Side-chain requirements of a minibinder against a bacterial antitoxin subunit

A helical protein surface on which nonpolar side chains lie among lysines and arginines poses a problem of balance. A binder has to cover enough hydrocarbon to hold its place, while leaving each charged group either a partner or access to water. The site examined here, on the antitoxin subunit of a bacterial toxin-antitoxin system, was of this kind. All structures and changes in binding described below were computed, and none was measured.

The target sequence was: MPLDASRYLQLTDDEIEHIDQFLFRFAKLQDAIGEKLFIAMLEFLKEENLRSKPFIDILNRLEQLELLEDKNVWLELRKIRNSIAHQYEDEPKQATDALNTIYQAKATLDSIYSLLKTRYISFQDQSYG

The starting design, a minibinder of 78 residues, was: MSEREYYEEEGLELFAEIKEMAMEPGATPKEKAELLSFAFEVLDLLMALDKPGMLKRLKRFFRRFRRYRRRFRRRLRR

The predicted pose of the binder on its target:
Amino acid sequence: MPLDASRYLQLTDDEIEHIDQFLFRFAKLQDAIGEKLFIAMLEFLKEENLRSKPFIDILNRLEQLELLEDKNVWLELRKIRNSIAHQYEDEPKQATDALNTIYQAKATLDSIYSLLKTRYISFQDQSYG
Amino acid sequence: MSEREYYEEEGLELFAEIKEMAMEPGATPKEKAELLSFAFEVLDLLMALDKPGMLKRLKRFFRRFRRYRRRFRRRLRR
């Protein structure tokens, strides 16, 4: 869904609503994965005392277990997620650059999720057979 | 307000509930694995919800999970 400045100025109300739904979905999916799925996966692997650990320690453990390739990529996604509230500014080039950054960040989120799912499936097969 | 948006929000709430169920002290290791599988399934559907047919699959998932949740809660009371 890449935009240029000319297309940005021509967005209809419906198109703006779809962009807002995408931003909401990106933020909520990232929160679900980072706040809940990461911890649930480590609990599945019998890790202990997860609720007492700083989040950076959760990321370090995921990286150590090869459930997350690079924790710094996740931290960058979190920065992008936190910046969402400022995406509709008056300057069209700045706004389109920010929206295009978030659009590409969704692909990165998909990749992180896909790795975690692949590892989960692999662990299920090993655990029972 | 759209039907898709409504079910997307309900799906995220259900994902949160699945995670809380897996953390219940009385949940067995088998139940925790089953709940994690449900969690991945609902996230699969939510990550792809903009694709054709995914809303119907999400609705079908809700029916399946509600049956499982009823059984889980009955067992946990004992």
């Amino acid at each position: 869904m890449p935009l240029d400045a000319s297309r940005y100025l021509q967005l209809t109300d419906d198109e703006i609503e779809h962009i807002d739904q995408f931003l909401f979905r990106f933020a909520k999916l990232q929160d679900a994965i980072g706040e809940k799925l990461f911890i649930a996966m480590l609990e599945f692997l019998k890790e202990e005392n997860l609720r007492s650990k700083p989040f950076i320690d959760i990321l370090n453990r995921l990286e150590q277990l090869e459930l997350l390739e690079d924790k710094n990529v996740w931290l960058e996604l979190r920065k992008i997620r936190n910046s969402i509230a400022h995406q509709y500014e008056d300057e069209p080039k700045q706004a389109t650059d920010a929206l295009n950054t978030i659009y590409q960040a969704k692909a990165t989120l998909d990749s992180i999720y896909s790795l975690l799912k692949t590892r989960y499936i692999s662990f299920q097969d090993q655990s029972y057979g | 307000m759209s039907e898709r948006e409504y079910y997307e929000e309900e799906g995220l709430e259900l994902f949160a509930e699945i995670k809380e169920m897996a953390m219940e002290p009385g949940a067995t290791p088998k139940e925790k694995a089953e709940l994690l599988s449900f969690a991945f399934e609902v996230l699969d559907l939510l990550m792809a919800l903009d694709k054709p047919g995914m809303l119907k699959r999400l609705k079908r998932f809700f029916r399946r999970f509600r049956r499982y949740r009823r059984r889980f809660r009955r067992r946990l009371r004992r």

Two binder helices formed the starting interface. The first ran past target residues R25, K28, A32, K36 and R51, and the second lay against target L37, M41, F44, Y113 and Y120. Each mutant was made from the best design at that point, termed the parent, and was compared with it. Mutations were carried forward only when a mutant replaced the parent.

Computed against the parent, L12E was unfavorable for binding. L12, on the binder's first helix, had rested against target K28, and with glutamate in its place the binder could no longer be positioned reliably. Although an acid beside a lysine might suggest a salt bridge, much of a lysine side chain is hydrocarbon. The leucine probably used that nonpolar stretch, which a carboxylate would cover poorly.

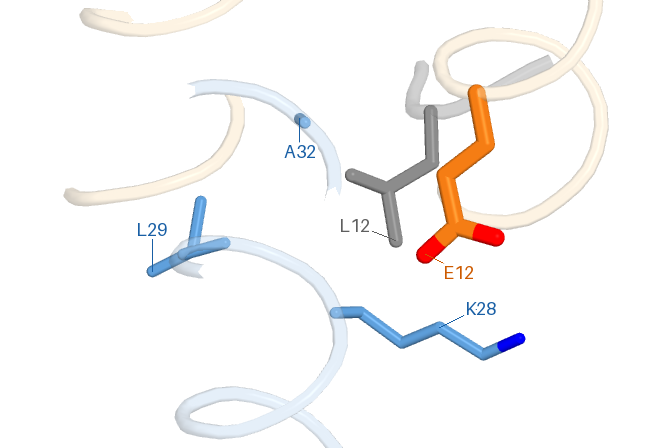
Binder mutation L12E is shown near target K28, L29 and A32, with the old side chain in gray, the new one in orange and target residues in blue. Dashes in these pictures mark polar contacts in a single prediction; only those that persist from model to model count as bonds in the text.

On the second helix, M47V lowered predicted binding. The methionine had reached target L29, L109, D110 and Y113, whereas the mutant gave no dependable model of the complex. Valine is also nonpolar, but it is shorter and branches next to the backbone, so it may have lacked the reach to span these residues and may also have suited the helix less well.

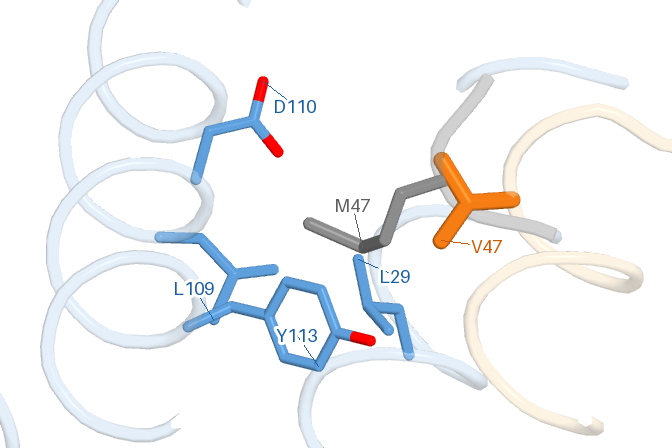
Binder mutation M47V is shown with target L29, L109, D110 and Y113.

As a variant of the parent, the mutant carrying E34R and S37R was predicted to bind about equally well. Binder position 34 had no persistent contact with the target as either residue. S37, also on the second helix, had formed hydrogen bonds to target Y120 and Q124, which the arginine only grazed, while binder M47 gained a backbone hydrogen bond to target K106. The serine's bonds therefore seemed dispensable in this pairing, but neither mutation was kept.

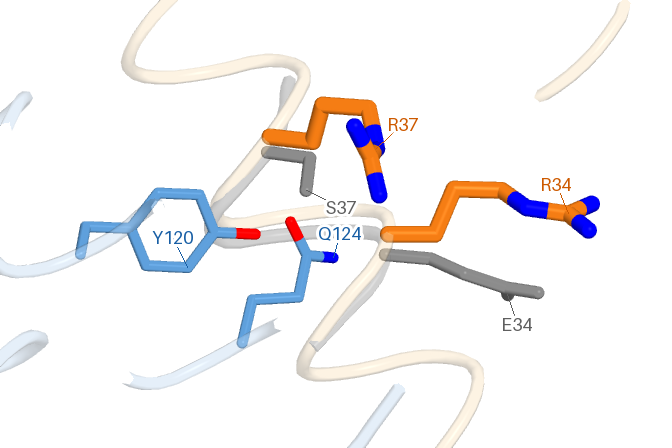
Binder mutations S37R and E34R are shown with target Y120 and Q124.

For E8D with L36A, the prediction was no appreciable difference. On the first helix, the shorter acid preserved both the packing and the salt bridge with target R25. On the second, alanine still met target F44 and Y120 but fell short of A40 and M41, which leucine had reached. Elsewhere, binder M47 gained target I33, binder F15 lost target A32, and backbone hydrogen bonds from binder A33 and S37 to target Y120 disappeared. The interface apparently tolerated this trimming, although opposing effects of the two mutations could not be excluded.

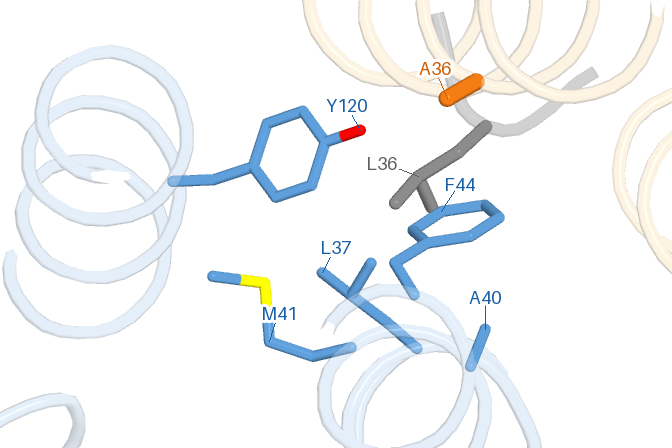
Binder mutation L36A is shown with target L37, A40, M41, F44 and Y120.

Relative to the parent, D44H with M47Q was computed to be strongly negative for binding. Binder D44 had lain against target Y113 and K117, with a hydrogen bond to the former and a salt bridge to the latter, and M47 had sat one helical turn away among target L29, L109, D110 and Y113. No reliable arrangement emerged for the mutant. Removing the negative charge and placing an amide in largely nonpolar surroundings were both plausible causes, and their effects could not be separated.

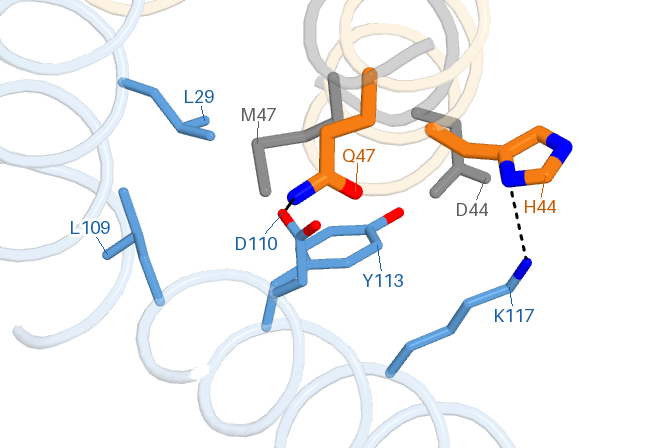
Binder mutations M47Q and D44H are shown with target L29, L109, D110, Y113 and K117.

Together, F15I and L43D sharply lowered predicted binding. Binder F15 had contacted target A32, K36 and L37 from the first helix, and L43 had met target L37 and Y113 from the second. The mutant had no well-defined position on the target. Burying an aspartate against a leucine would carry a large cost in lost hydration, which made L43D a likely cause, but a contribution from the loss of the aromatic ring remained possible.

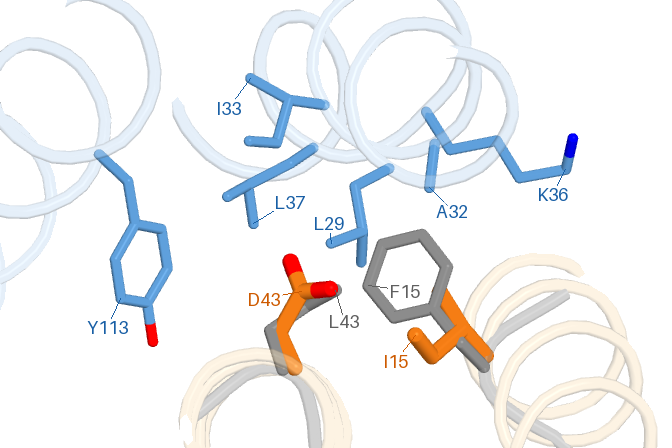
Binder mutations L43D and F15I are laid onto the parent's pose, with target L29, A32, I33, K36, L37 and Y113.

The L46D mutant was modelled as a weaker binder than the parent. L46, on the second helix, had made only glancing contact with target R25 and L29, yet the placement of the binder became uncertain without it. Such slight contacts did not readily explain the loss. The leucine may have supported the binder's own fold or sheltered the edge of the interface.

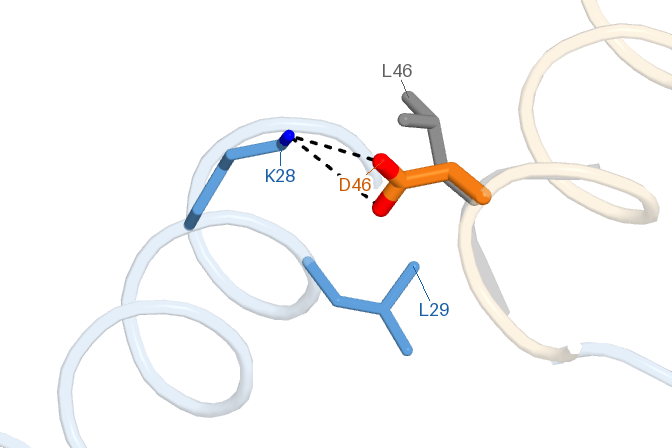
Binder mutation L46D is shown with target K28 and L29.

The computed verdict on M47F was essentially no change. Phenylalanine retained the methionine's contacts with target L29, L109, D110 and Y113 and added I33 and K106, while binder A16 lost contact with target K36. Set beside the valine mutant, this suggested that the position needed a large nonpolar side chain and could accept either a ring or a flexible chain. The wider contact brought no predicted advantage, so methionine stayed.

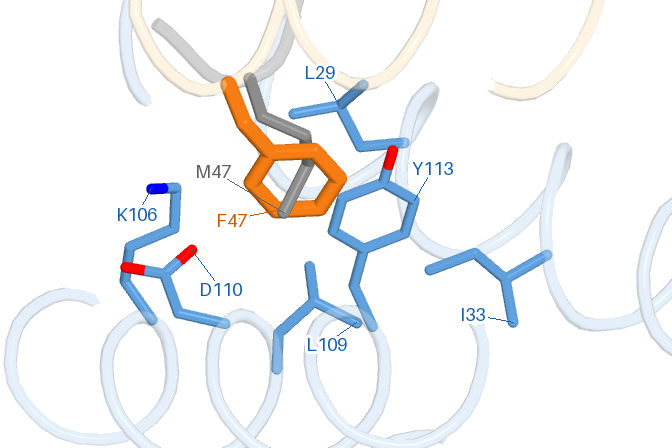
Binder mutation M47F is shown with target L29, I33, K106, L109, D110 and Y113.

Compared with the parent, A16M was neutral for predicted binding. The alanine, on the first helix, had touched target K36, and methionine kept that contact while extending to target A32. Binder M47 also gained a backbone hydrogen bond to target K106. There was evidently room for a longer side chain, though the added contact may only have repaid the cost of ordering it.

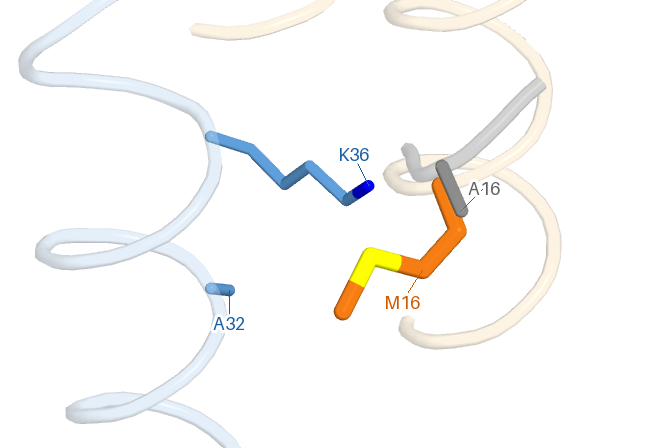
Binder mutation A16M is shown with target A32 and K36.

Introducing L46R reduced predicted binding. Where the leucine had lightly brushed target R25 and L29, arginine left the binder without a trustworthy placement. Repulsion from target R25 was conceivable, but aspartate at this position had also been unfavorable. The simpler inference was that a charge of either sign substituted poorly for leucine.

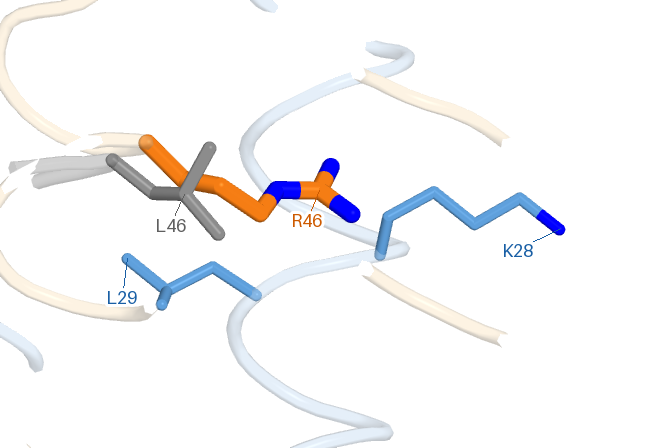
Binder mutation L46R is shown with target K28 and L29.

The mutant combining L36K and F40Y was expected to bind more weakly than the parent. Binder L36 had covered target A40, M41, F44 and Y120, and binder F40 had nestled among target L37, M41, Y113, L116, K117 and Y120. The mutant adopted a different pose, in which neither new residue held a consistent contact with the target. Both mutations brought polar groups to a mainly hydrophobic patch, and either the amine or the hydroxyl could have disfavored the original arrangement.

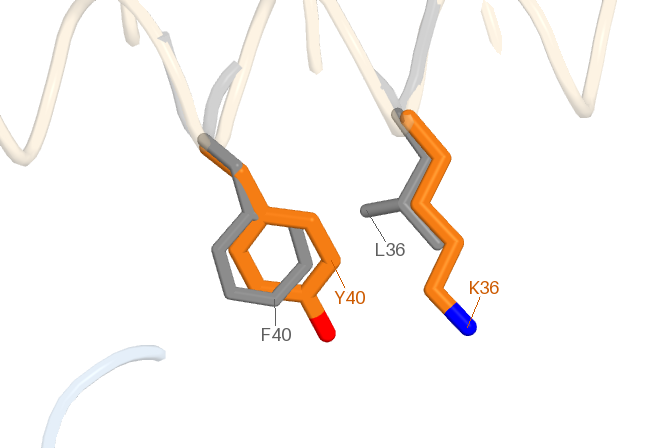
Binder mutations F40Y and L36K are shown with the parent laid onto the new pose, where no target residue is close enough to be drawn.

For L36M, the prediction was better binding, and this mutant became the parent. Methionine contacted the same target residues as leucine had, namely A40, M41, F44 and Y120, so the contacts alone did not account for the gain. Its unbranched chain and polarizable sulfur may have fitted more closely against the two aromatic rings. Bulk alone seemed an unlikely explanation, since alanine had been tolerated here alongside E8D.

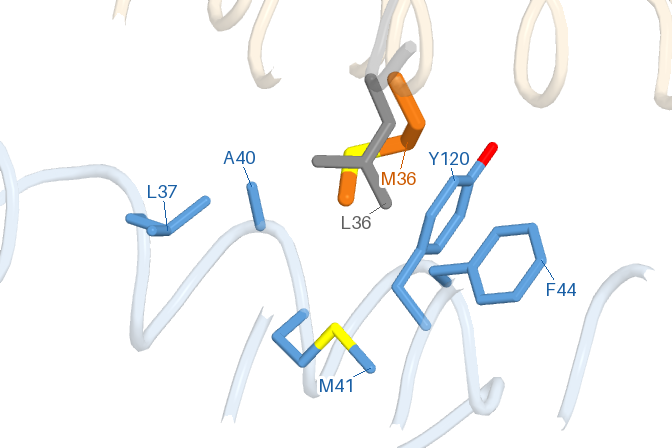
Binder mutation L36M is shown with target L37, A40, M41, F44 and Y120.

Computed against the new parent, M47H was highly detrimental to binding. The methionine's contacts with target L29, L109, D110 and Y113 gave way to a complex that could not be modelled with confidence. Because phenylalanine had been accepted here, a ring as such was unlikely to be the obstacle. More probably, the polar nitrogens of histidine were poorly satisfied between the target leucines, a reading also consistent with the double mutant that contained M47Q.

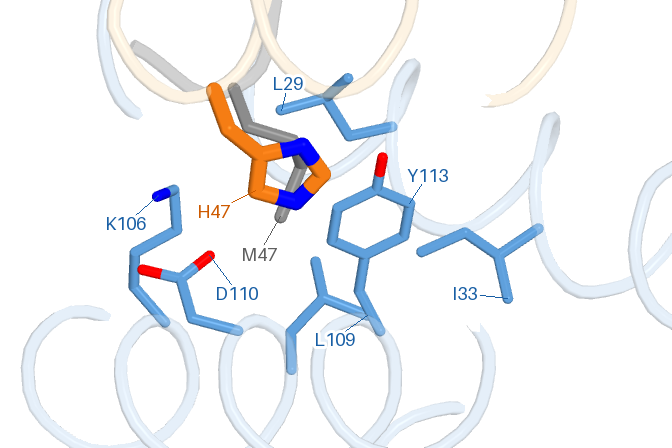
Binder mutation M47H is shown with target L29, I33, K106, L109, D110 and Y113.

On the first helix, E8F greatly raised predicted binding and was carried forward with M36. Glutamate had lain against target R25 and formed a salt bridge with it. Phenylalanine gave up the charge pair but contacted target F24, K28 and L29 as well as R25. Binder E5 exchanged a hydrogen bond to target Q21 for packing, and binder M47 gained contact with target I33 and a backbone hydrogen bond to K106. The hydrocarbon portions of the two basic side chains apparently joined target F24 and L29 in a nonpolar patch, and covering it was probably worth more than a salt bridge that had to compete with water.

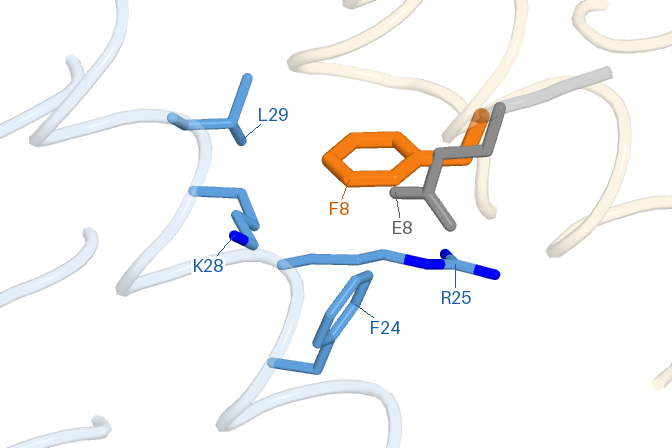
Binder mutation E8F is shown with target F24, R25, K28 and L29.

As a variant of this parent, L46F was a weaker predicted binder. The ring made fuller contact with target L29 than leucine had, and binder K19 gained target I39. However, the neighboring binder residue M47 lost target I33 and L109, along with its backbone hydrogen bond to K106. The larger side chain may thus have improved its own contact at its neighbor's expense. With both charged replacements also unfavorable, position 46 appeared to suit a nonpolar residue of moderate size.

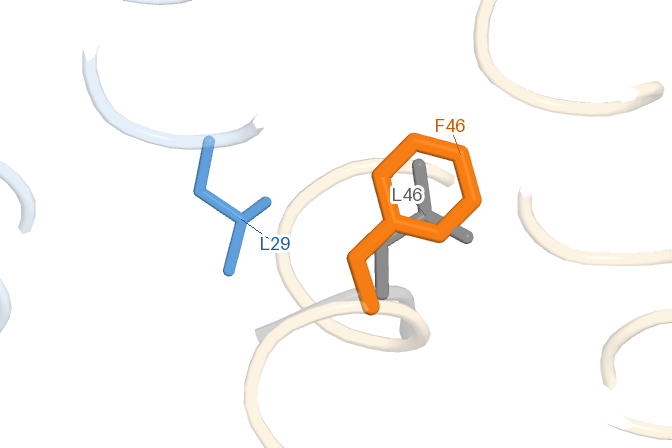
Binder mutation L46F is shown with target L29.

The computed outcome for F8Q was much worse binding. Glutamine stayed against target R25 and formed a hydrogen bond to its backbone, but it lost the ring's contacts with target F24, K28 and L29. Farther away, binder M36 lost target F44 and binder S37 lost its hydrogen bond to target Q124, although binder K19 gained target I39. Like both acids examined here, the neutral amide engaged only R25. This supported the inference that phenylalanine helped by covering nonpolar surface, beyond simply removing a charge.

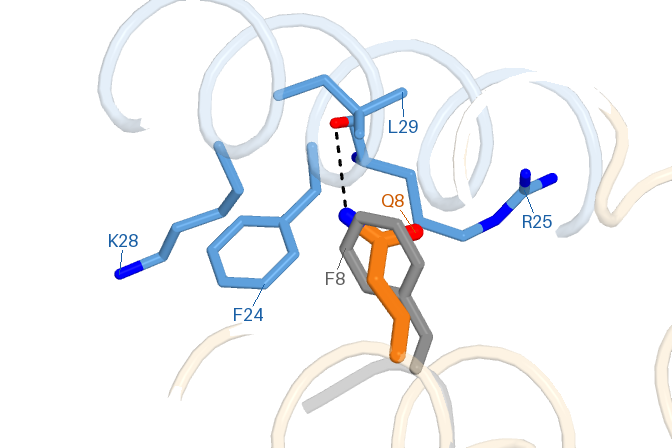
Binder mutation F8Q is shown with target F24, R25, K28 and L29.

Set against the parent, F15V with D44Y was positive for predicted binding, and both mutations were kept. Valine retained target K36 but relinquished A32 and L37. Tyrosine only skimmed target Y113, giving up the aspartate's hydrogen bonds to that residue and its salt bridge with target K117. Elsewhere, binder K19 and M23 gained contact with target I39, and binder E20 formed a salt bridge with target R51. Binder E5 and L43 lost packing with target Q21 and Y113, respectively, and binder S37 lost its hydrogen bond to target Q124. Since both mutated positions lost contacts, their own interactions did not explain the improvement. The first helix may have settled differently toward target I39 and R51, but neither mutation could be credited alone.

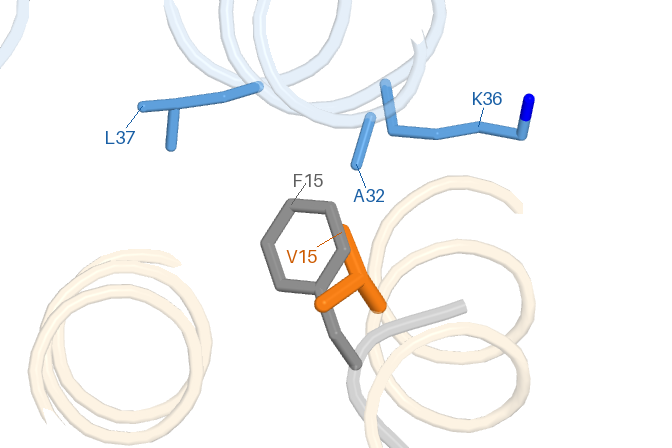
Binder mutation F15V is shown with target A32, K36 and L37.

The best design overall carried E8F, F15V, L36M and D44Y. It was predicted to bind far better than the starting design, and its interface was modelled with confidence.

Its sequence was: MSEREYYFEEGLELVAEIKEMAMEPGATPKEKAELMSFAFEVLYLLMALDKPGMLKRLKRFFRRFRRYRRRFRRRLRR

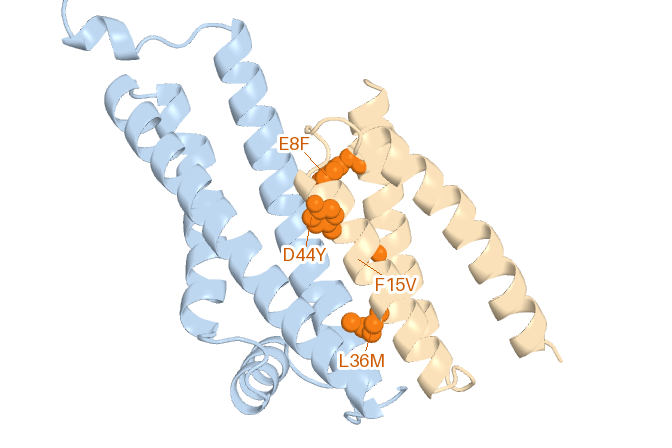
The whole final complex is shown with the target in pale blue, the binder in pale orange and the side chains that differ from the start as orange spheres.

Taken together, the predictions favored a binder that presented nonpolar side chains from both helices, even opposite basic residues of the target. They favored phenylalanine at binder position 8 against target F24, R25, K28 and L29, and methionine at position 36 against target A40, M41, F44 and Y120. Position 47 called for a large nonpolar residue, methionine or phenylalanine, against target L29 and Y113, and leucine was preferred at positions 12 and 46. Binder F40 and L43 remained at the center of the interface around target L37, although they were varied only in double mutants. Valine at 15 and tyrosine at 44 were favored as a pair, while positions 16, 34 and 37 tolerated the changes examined.

The predictions disfavored an acid at binder position 12, a polar residue in place of F8, a short or polar residue at 47, and either a charge or an aromatic ring at 46. Less directly, they also argued against polar groups at 36, 40 and 43. The starting salt bridges to target R25 and K117 were both given up in mutants with better predicted binding, which suggested that well-fitted nonpolar contact mattered more at this site than preserving those charge pairs.